# Substitutions in an antibody Fv modelled against a thioredoxin family protein

Target, a thioredoxin family protein from Microbacteriaceae: MKLLFFASSFCEPCIQTRAVLDQASTLVPALTIAELDAVSHEAEAERAGIRSTPTVIVLDQDDAEVFRAEGVPTLNQVLVALAKAV

Starting Fv: VH: QVQLVQSGAEVKKPGASVKVSCKASGYTFTDDSINWVRQAPGQGLEWMGWIFPVLRVTNYAQKVQGRVTMTADTSTSTAYMDLRSLRSDDTAVYYCARDDYDLDRLISEPMAVWGQGTTVTVSS VL: DIVMTQTPLSLSVTPGQPASISCKSSQSLFLPNGPTELYWYLQKPGQPPQLLIYEVSNRASGVPDRFSGSGSGTDFTLKISRVEAEDVGIYYCMQADDLSPTFGQGTKVEIK

The site centred on the target helix running from Leu75 to Lys84, flanked by Phe67 on a strand and by helical Pro13, Gln16 and Leu27. The heavy chain covered its hydrophobic face, including Leu79, Val80 and Ala83, while the light chain met Leu75 and Asn76. Numbering is sequential along each chain. All structures and outcomes were computer predictions, and none was measured experimentally.

## 1. Heavy-chain p.Leu106Ser and light-chain p.Asp98Asn

Predicted binding was essentially unchanged. Heavy-chain Leu106 had only grazed the target, and serine made no stable contact. Light-chain Asn98 lost the aspartate's hydrogen bonds to target Leu75 and Asn76, suggesting that these were dispensable. The starting design remained the running best.

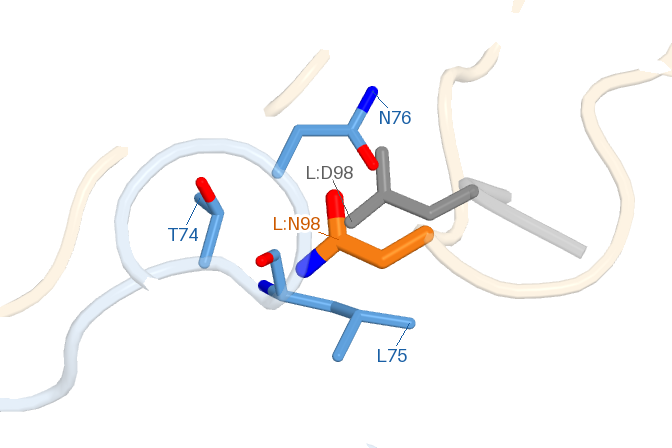
Light-chain p.Asp98Asn near target Leu75 and Asn76, with the old side chain gray, the new one orange and target residues blue. Only one of the repeated predictions is pictured each time, with dashes for its possible hydrogen bonds; the discussion ignores those that don't recur across predictions.

## 2. Heavy-chain p.Asp32Asn, p.Leu103Tyr and p.Leu106Lys; light-chain p.Asp98Glu

This variant came out far behind in the prediction. Heavy-chain Leu103 had nestled among target Phe67, Gln77, Val80, Ala81 and Lys84, whereas tyrosine kept only Phe67 and Val80. Light-chain Glu98 lost the aspartate's hydrogen bonds, and the salt bridge from heavy-chain Asp31 to target Lys84 disappeared. No single cause could be isolated.

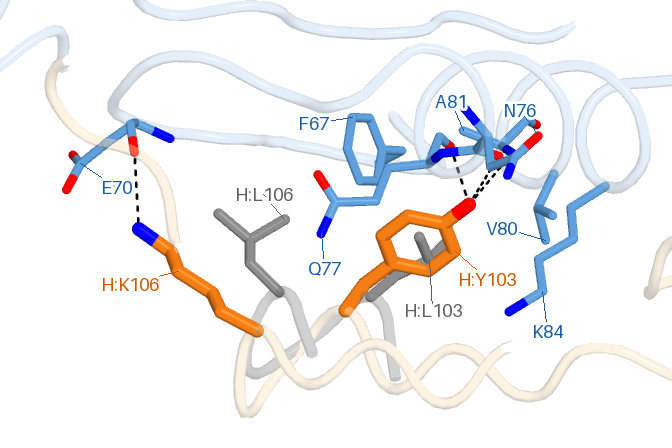
Heavy-chain p.Leu103Tyr and p.Leu106Lys near target Phe67, Gln77, Val80, Ala81 and Lys84.

## 3. Light-chain p.Pro101Tyr

The prediction stayed about level. Unlike proline, tyrosine hydrogen-bonded to target Asn76, and light-chain Asn33 gained a backbone hydrogen bond with target Val72. Light-chain Asp98 lost its hold on target Leu75, possibly offsetting these gains. The substitution was not retained at this step.

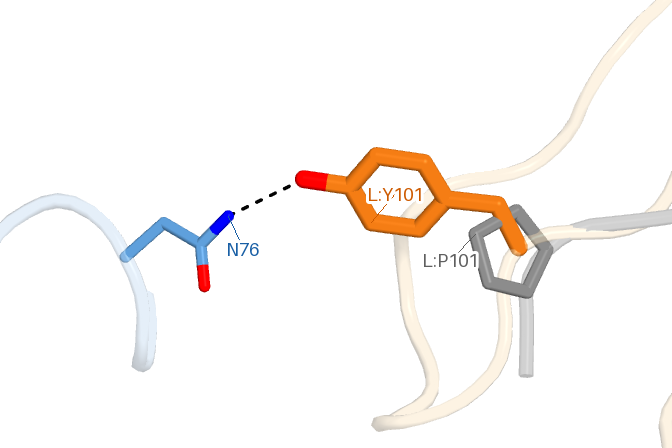
Light-chain p.Pro101Tyr beside target Asn76.

## 4. Heavy-chain p.Phe52Arg and light-chain p.Leu99Ile

Predicted binding was reduced. Heavy-chain Phe52 had lain against target Asn76, Leu79 and Val80. Arginine hydrogen-bonded to Asn76 but left Val80, probably a poor trade on this hydrophobic face. The Lys84 salt bridge and the heavy-chain Tyr101 hydrogen bond to Asn76 also vanished, while light-chain Ile99 preserved contact with target Leu75.

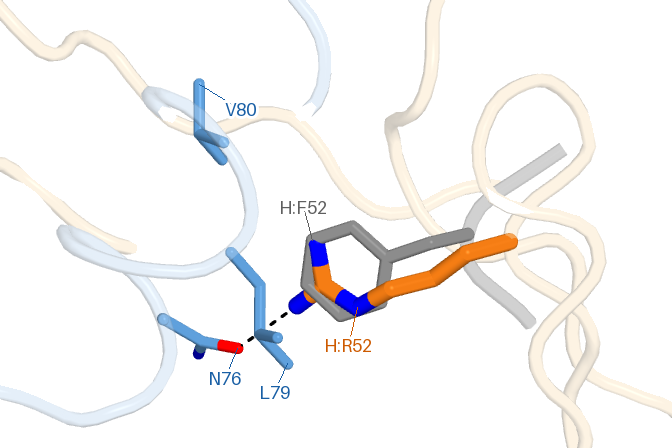
Heavy-chain p.Phe52Arg with target Asn76, Leu79 and Val80.

## 5. Heavy-chain p.Val54Gln, p.Leu55Ile and p.Leu103Thr; light-chain p.Asp98Asn

The combination fell behind in the prediction. In the heavy chain, Gln54 kept valine's contacts, but Ile55 lost target Leu82, the shorter Thr103 lost Gln77 and Ala81, and Asp31 lost its salt bridge. Light-chain Asn98, tolerated in step 1, disengaged. Thinner packing along the helix was a plausible cause.

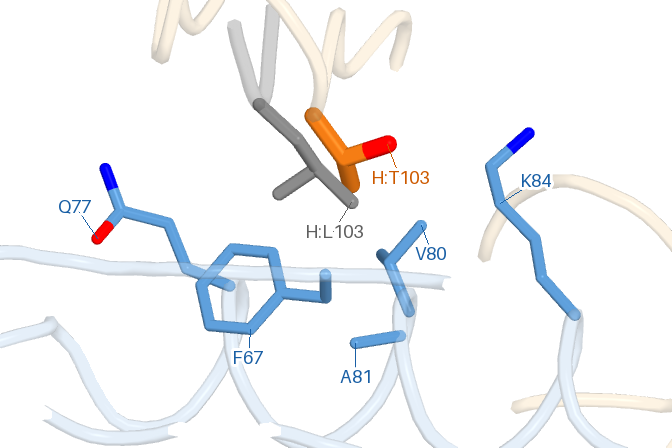
Heavy-chain p.Leu103Thr near target Phe67, Val80 and Lys84.

## 6. Heavy-chain p.Ser33Asp and p.Phe52Leu

These substitutions reduced predicted binding. Asp33, like serine, only brushed target Asn76. Leu52 kept target Leu79 but lost Asn76 and Val80, and heavy-chain Leu55 slipped off Leu79. Hydrophobicity without the ring's breadth seemed insufficient, although the added charge could have contributed.

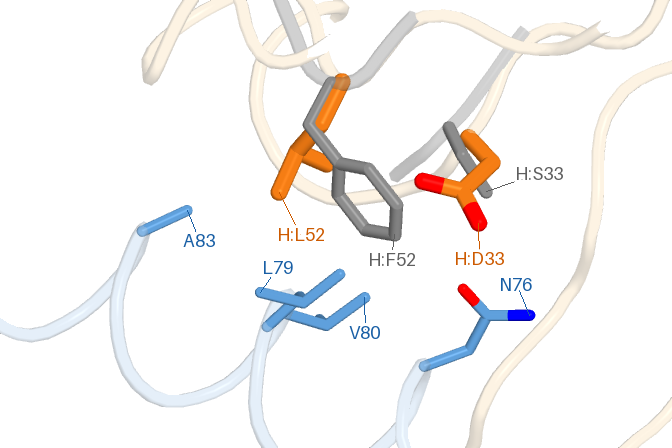
Heavy-chain p.Phe52Leu and p.Ser33Asp near target Asn76, Leu79 and Val80.

## 7. Heavy-chain p.Leu103Trp

Tryptophan came out behind in the prediction. It still met target Phe67, Val80 and Lys84 but lost Gln77 and Ala81. Since tyrosine and the smaller threonine had lost those same contacts, this recess between strand and helix appeared to favor leucine's particular shape.

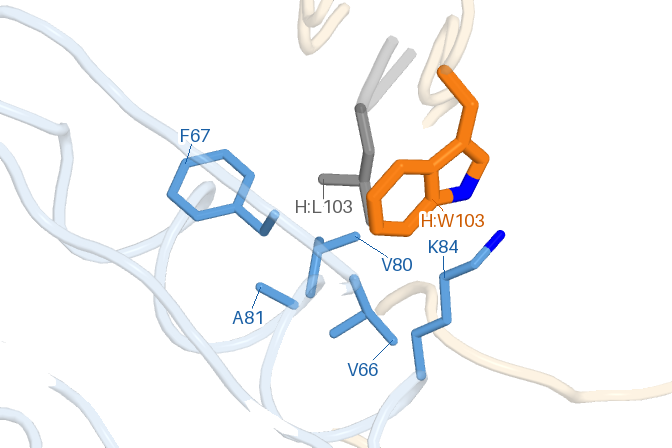
Heavy-chain p.Leu103Trp near target Phe67, Val80, Ala81 and Lys84, with the old binder overlaid on the new pose.

## 8. Heavy-chain p.Val54Ile, p.Leu106Asn and p.Ser108Thr; light-chain p.Leu99Tyr

Predicted binding barely moved. Heavy-chain Ile54 and Thr108 reproduced their predecessors' contacts, Asn106 gained a hydrogen bond to target Gln77, and light-chain Tyr99 extended from target Leu75 to Gln23. The extra contacts brought no evident benefit, and the starting design stayed in place.

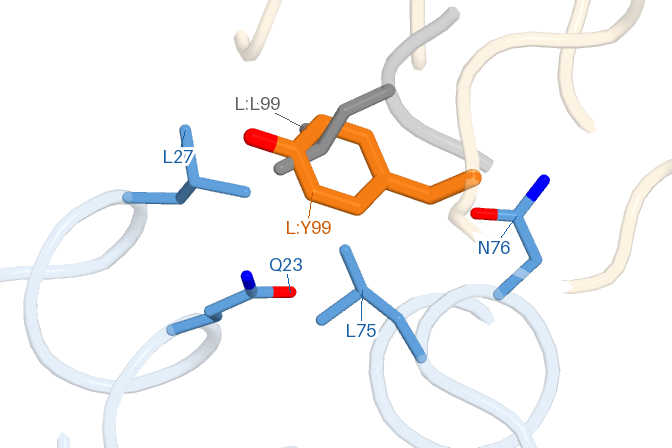
Light-chain p.Leu99Tyr with target Gln23 and Leu75.

## 9. Heavy-chain p.Ser108Asp; light-chain p.Asp97Phe, p.Leu99Asn and p.Pro101Tyr

Predicted binding improved, and all four substitutions entered the running best. Where heavy-chain Ser108 had skimmed target Gln77, aspartate hydrogen-bonded to both Thr74 and Gln77, whose hydroxyl and amide suit a carboxylate.

In the light chain, Phe97 made no stable contact, Asn99 stayed against target Leu75, and Tyr101 bonded to Asn76, while Asp98 left Leu75. CDR-L1 gained contacts with target Val72 and Thr74. Tyr101 alone had been neutral, so the gain presumably required other members of the set.

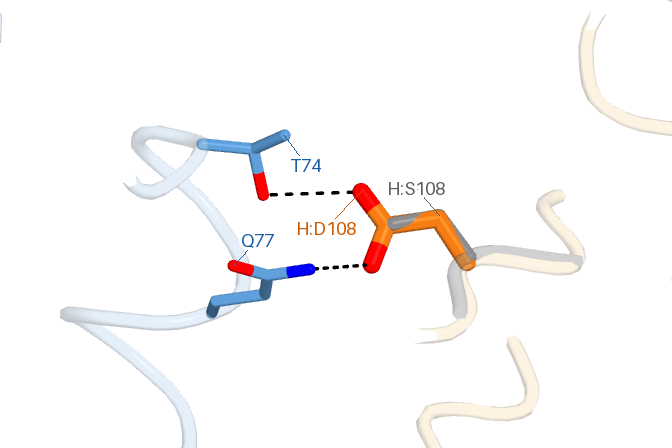
Heavy-chain p.Ser108Asp with target Thr74 and Gln77.

## 10. Heavy-chain p.Phe52Ser, p.Tyr101Met, p.Leu106Tyr and p.Ile107Phe

Predicted binding was sharply reduced. Ser52 and Phe107 made no lasting contact, and Met101 lacked tyrosine's hydrogen bond to target Asn76. Leu106 had by now settled against target Phe67, Ala69 and Gln77; tyrosine kept only Phe67, adding a bond to the Arg68 backbone. Heavy-chain Asp108 also lost its hydrogen bonds, so both hydrophobic and polar anchors had given way.

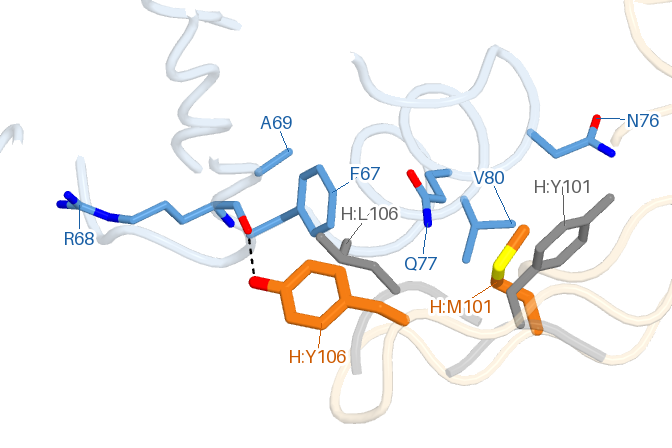
Heavy-chain p.Leu106Tyr and p.Tyr101Met near target Phe67, Arg68, Asn76 and Gln77.

## 11. Heavy-chain p.Ser33Thr, p.Leu55Lys and p.Asp108Phe; light-chain p.Glu37Lys

The variant landed far behind in the prediction, with no reliable placement on the target. Its contacts therefore could not be read. Heavy-chain Lys55 put a charge where leucine had covered target Leu79, Leu82 and Ala83, and Phe108 could not supply aspartate's hydrogen bonds. Either might have mattered.

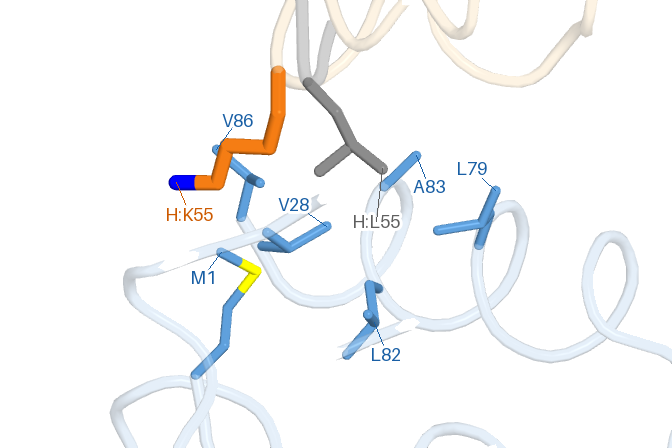
Heavy-chain p.Leu55Lys near target Leu79, Leu82 and Ala83, with the variant overlaid on the earlier design's pose.

## 12. Light-chain p.Pro32Glu

Glutamate left predicted binding about the same and was not kept. It exchanged proline's contact with target Gln16 for one with Pro13 and took over the Val72 backbone hydrogen bond from light-chain Asn33. This edge of the interface apparently tolerated rearrangement.

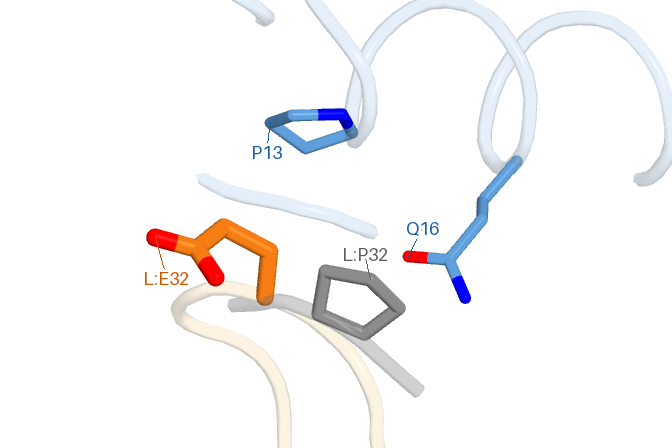
Light-chain p.Pro32Glu near target Pro13 and Gln16.

## 13. Light-chain p.Leu31Met and p.Ala96Ser

The pair came out ahead in the prediction and was carried forward. Met31 touched target Gln16 and Val72 as leucine had, and Ser96, like alanine, had no stable contact. Light-chain Asn99 gained a hydrogen bond to target Gln23. A subtle loop adjustment may have helped, but neither substitution was tested alone.

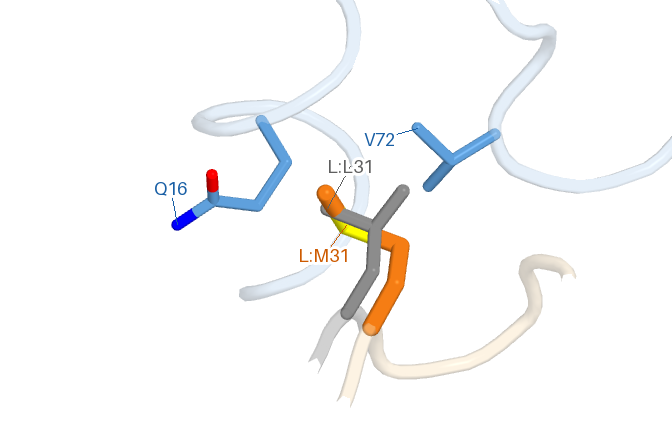
Light-chain p.Leu31Met with target Gln16 and Val72.

## 14. Heavy-chain p.Pro110Leu

Predicted binding was improved, and this variant became the running best. Proline had made no consistent contact, and leucine only grazed target Asn76, but heavy-chain Leu106 gained packing against Gln77. The direct contact explained little; removing proline's backbone constraint may have let CDR-H3 seat better.

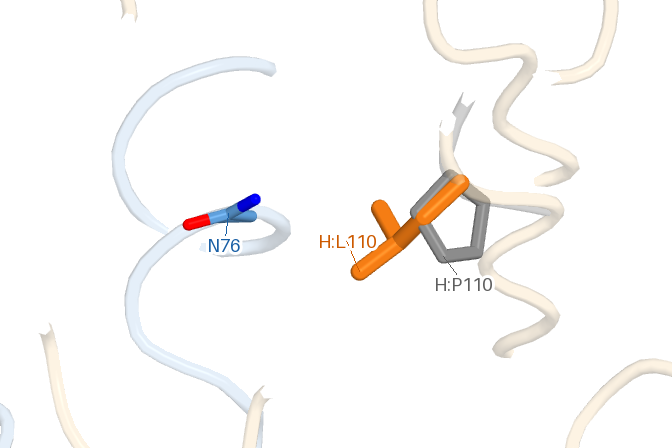
Heavy-chain p.Pro110Leu near target Asn76.

## 15. Heavy-chain p.Phe52Asn

Asparagine reduced predicted binding. Phenylalanine's close fit against target Asn76, Leu79 and Val80 gave way to glancing contact with Leu79, Val80 and Ala83. This isolated substitution supported the inference that the helix favored a broad nonpolar ring here.

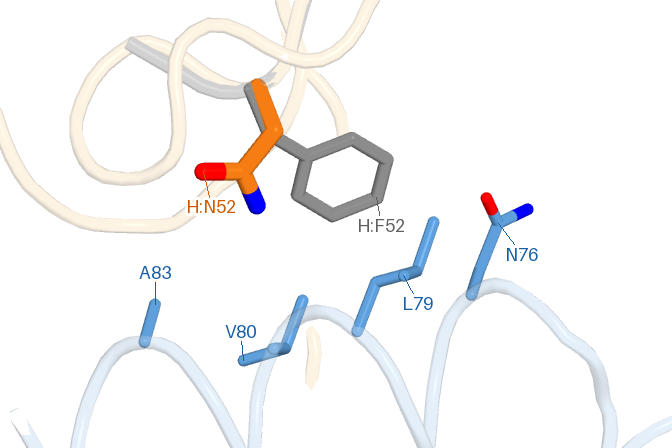
Heavy-chain p.Phe52Asn with target Asn76, Leu79, Val80 and Ala83.

## 16. Heavy-chain p.Phe52Leu, p.Tyr101Gln and p.Leu103Arg; light-chain p.Pro32Leu

Predicted binding dropped steeply, and no dependable binding arrangement emerged. All three replaced heavy-chain residues had rested on target Val80. Losing two rings and bringing a positive charge near target Lys84 plausibly disrupted this core, though no contacts were available to confirm it.

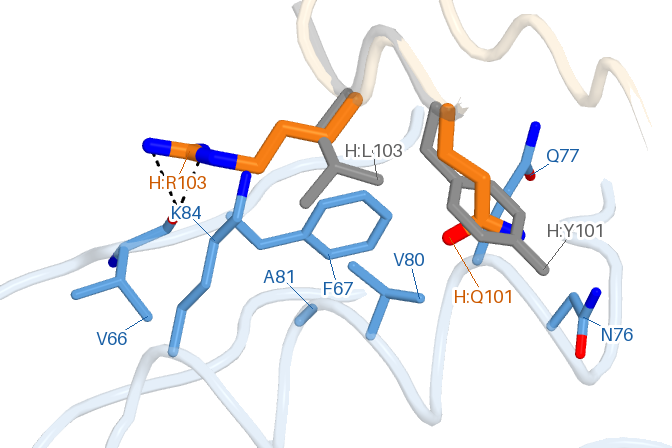
Heavy-chain p.Leu103Arg and p.Tyr101Gln near target Phe67, Asn76, Val80 and Lys84.

## 17. Heavy-chain p.Leu55Glu and p.Leu103Gln; light-chain p.Asn33Gln and p.Glu37Tyr

This set finished far behind in the prediction. Heavy-chain Glu55 and Gln103 hydrogen-bonded to the target backbone at Ala83 and Gln77, respectively, but the former lost Leu79 and Leu82 and the latter Ala81 and Lys84. Light-chain Gln33 kept its contacts, and Tyr37 leaned on target Thr74. The new polar bonds seemingly could not repay the lost hydrophobic packing.

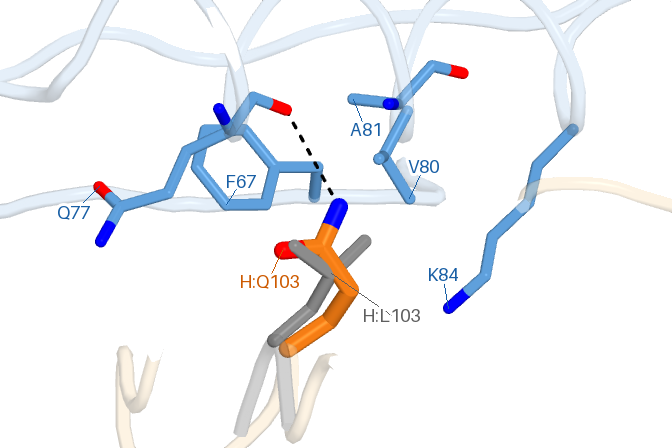
Heavy-chain p.Leu103Gln near target Phe67, Gln77 and Val80.

## 18. Heavy-chain p.Asp31Ser and p.Asp108Pro

Predicted binding was reduced. Ser31 touched target Val80, Ala83 and Lys84 but could not form the salt bridge, and Pro108 gave up the hydrogen bonds to Thr74 and Gln77. Target Asn76 switched its hydrogen bond from heavy-chain Tyr101 to Asp99. The loss of either replaced carboxylate could have been responsible.

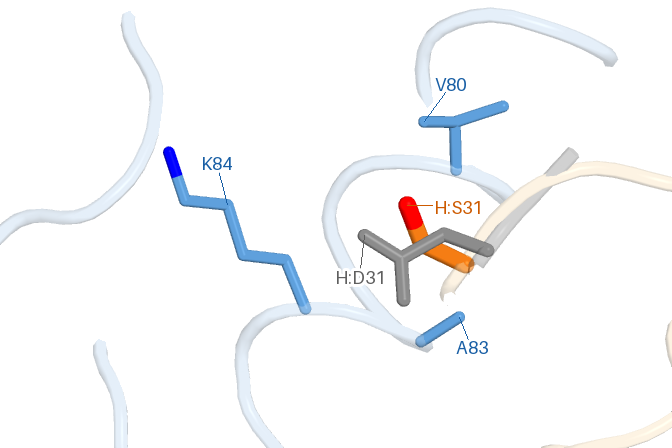
Heavy-chain p.Asp31Ser with target Val80, Ala83 and Lys84.

## Final design and the target's preferences

The best design came from step 14 and had a confidently modelled interface, with predicted binding far ahead of the start. It carried heavy-chain p.Ser108Asp and p.Pro110Leu, plus light-chain p.Leu31Met, p.Ala96Ser, p.Asp97Phe, p.Leu99Asn and p.Pro101Tyr.

Final Fv: VH: QVQLVQSGAEVKKPGASVKVSCKASGYTFTDDSINWVRQAPGQGLEWMGWIFPVLRVTNYAQKVQGRVTMTADTSTSTAYMDLRSLRSDDTAVYYCARDDYDLDRLIDELMAVWGQGTTVTVSS VL: DIVMTQTPLSLSVTPGQPASISCKSSQSLFMPNGPTELYWYLQKPGQPPQLLIYEVSNRASGVPDRFSGSGSGTDFTLKISRVEAEDVGIYYCMQSFDNSYTFGQGTKVEIK

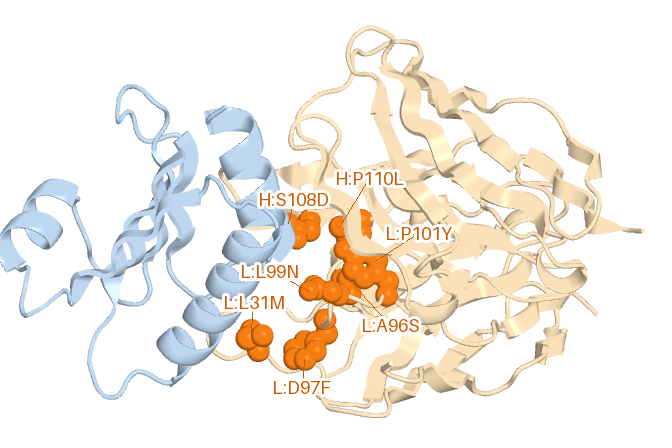
The final complex, with the target pale blue, the binder pale orange and side chains differing from the start as orange spheres.

The predictions favored a closely fitted hydrophobic core from the heavy chain: aromatic Phe52 over target Leu79 and Val80, and Leu103 between Phe67 and the helix. Single substitutions supported both. Evidence from combined substitutions also favored Leu55 against target Leu79, Leu82 and Ala83, and Tyr101 at Asn76 and Val80.

Around that core, the preferred design offered polar partners: heavy-chain Asp31 for target Lys84, heavy-chain Asp108 for Thr74 and Gln77, and light-chain Asn99 and Tyr101 for Gln23 and Asn76. Leucine was preferred to proline at heavy-chain position 110, while light-chain position 32 tolerated glutamate. The predictions argued against polar or charged replacements in the core, larger rings at heavy-chain position 103, and trading hydrophobic fit for extra hydrogen bonds.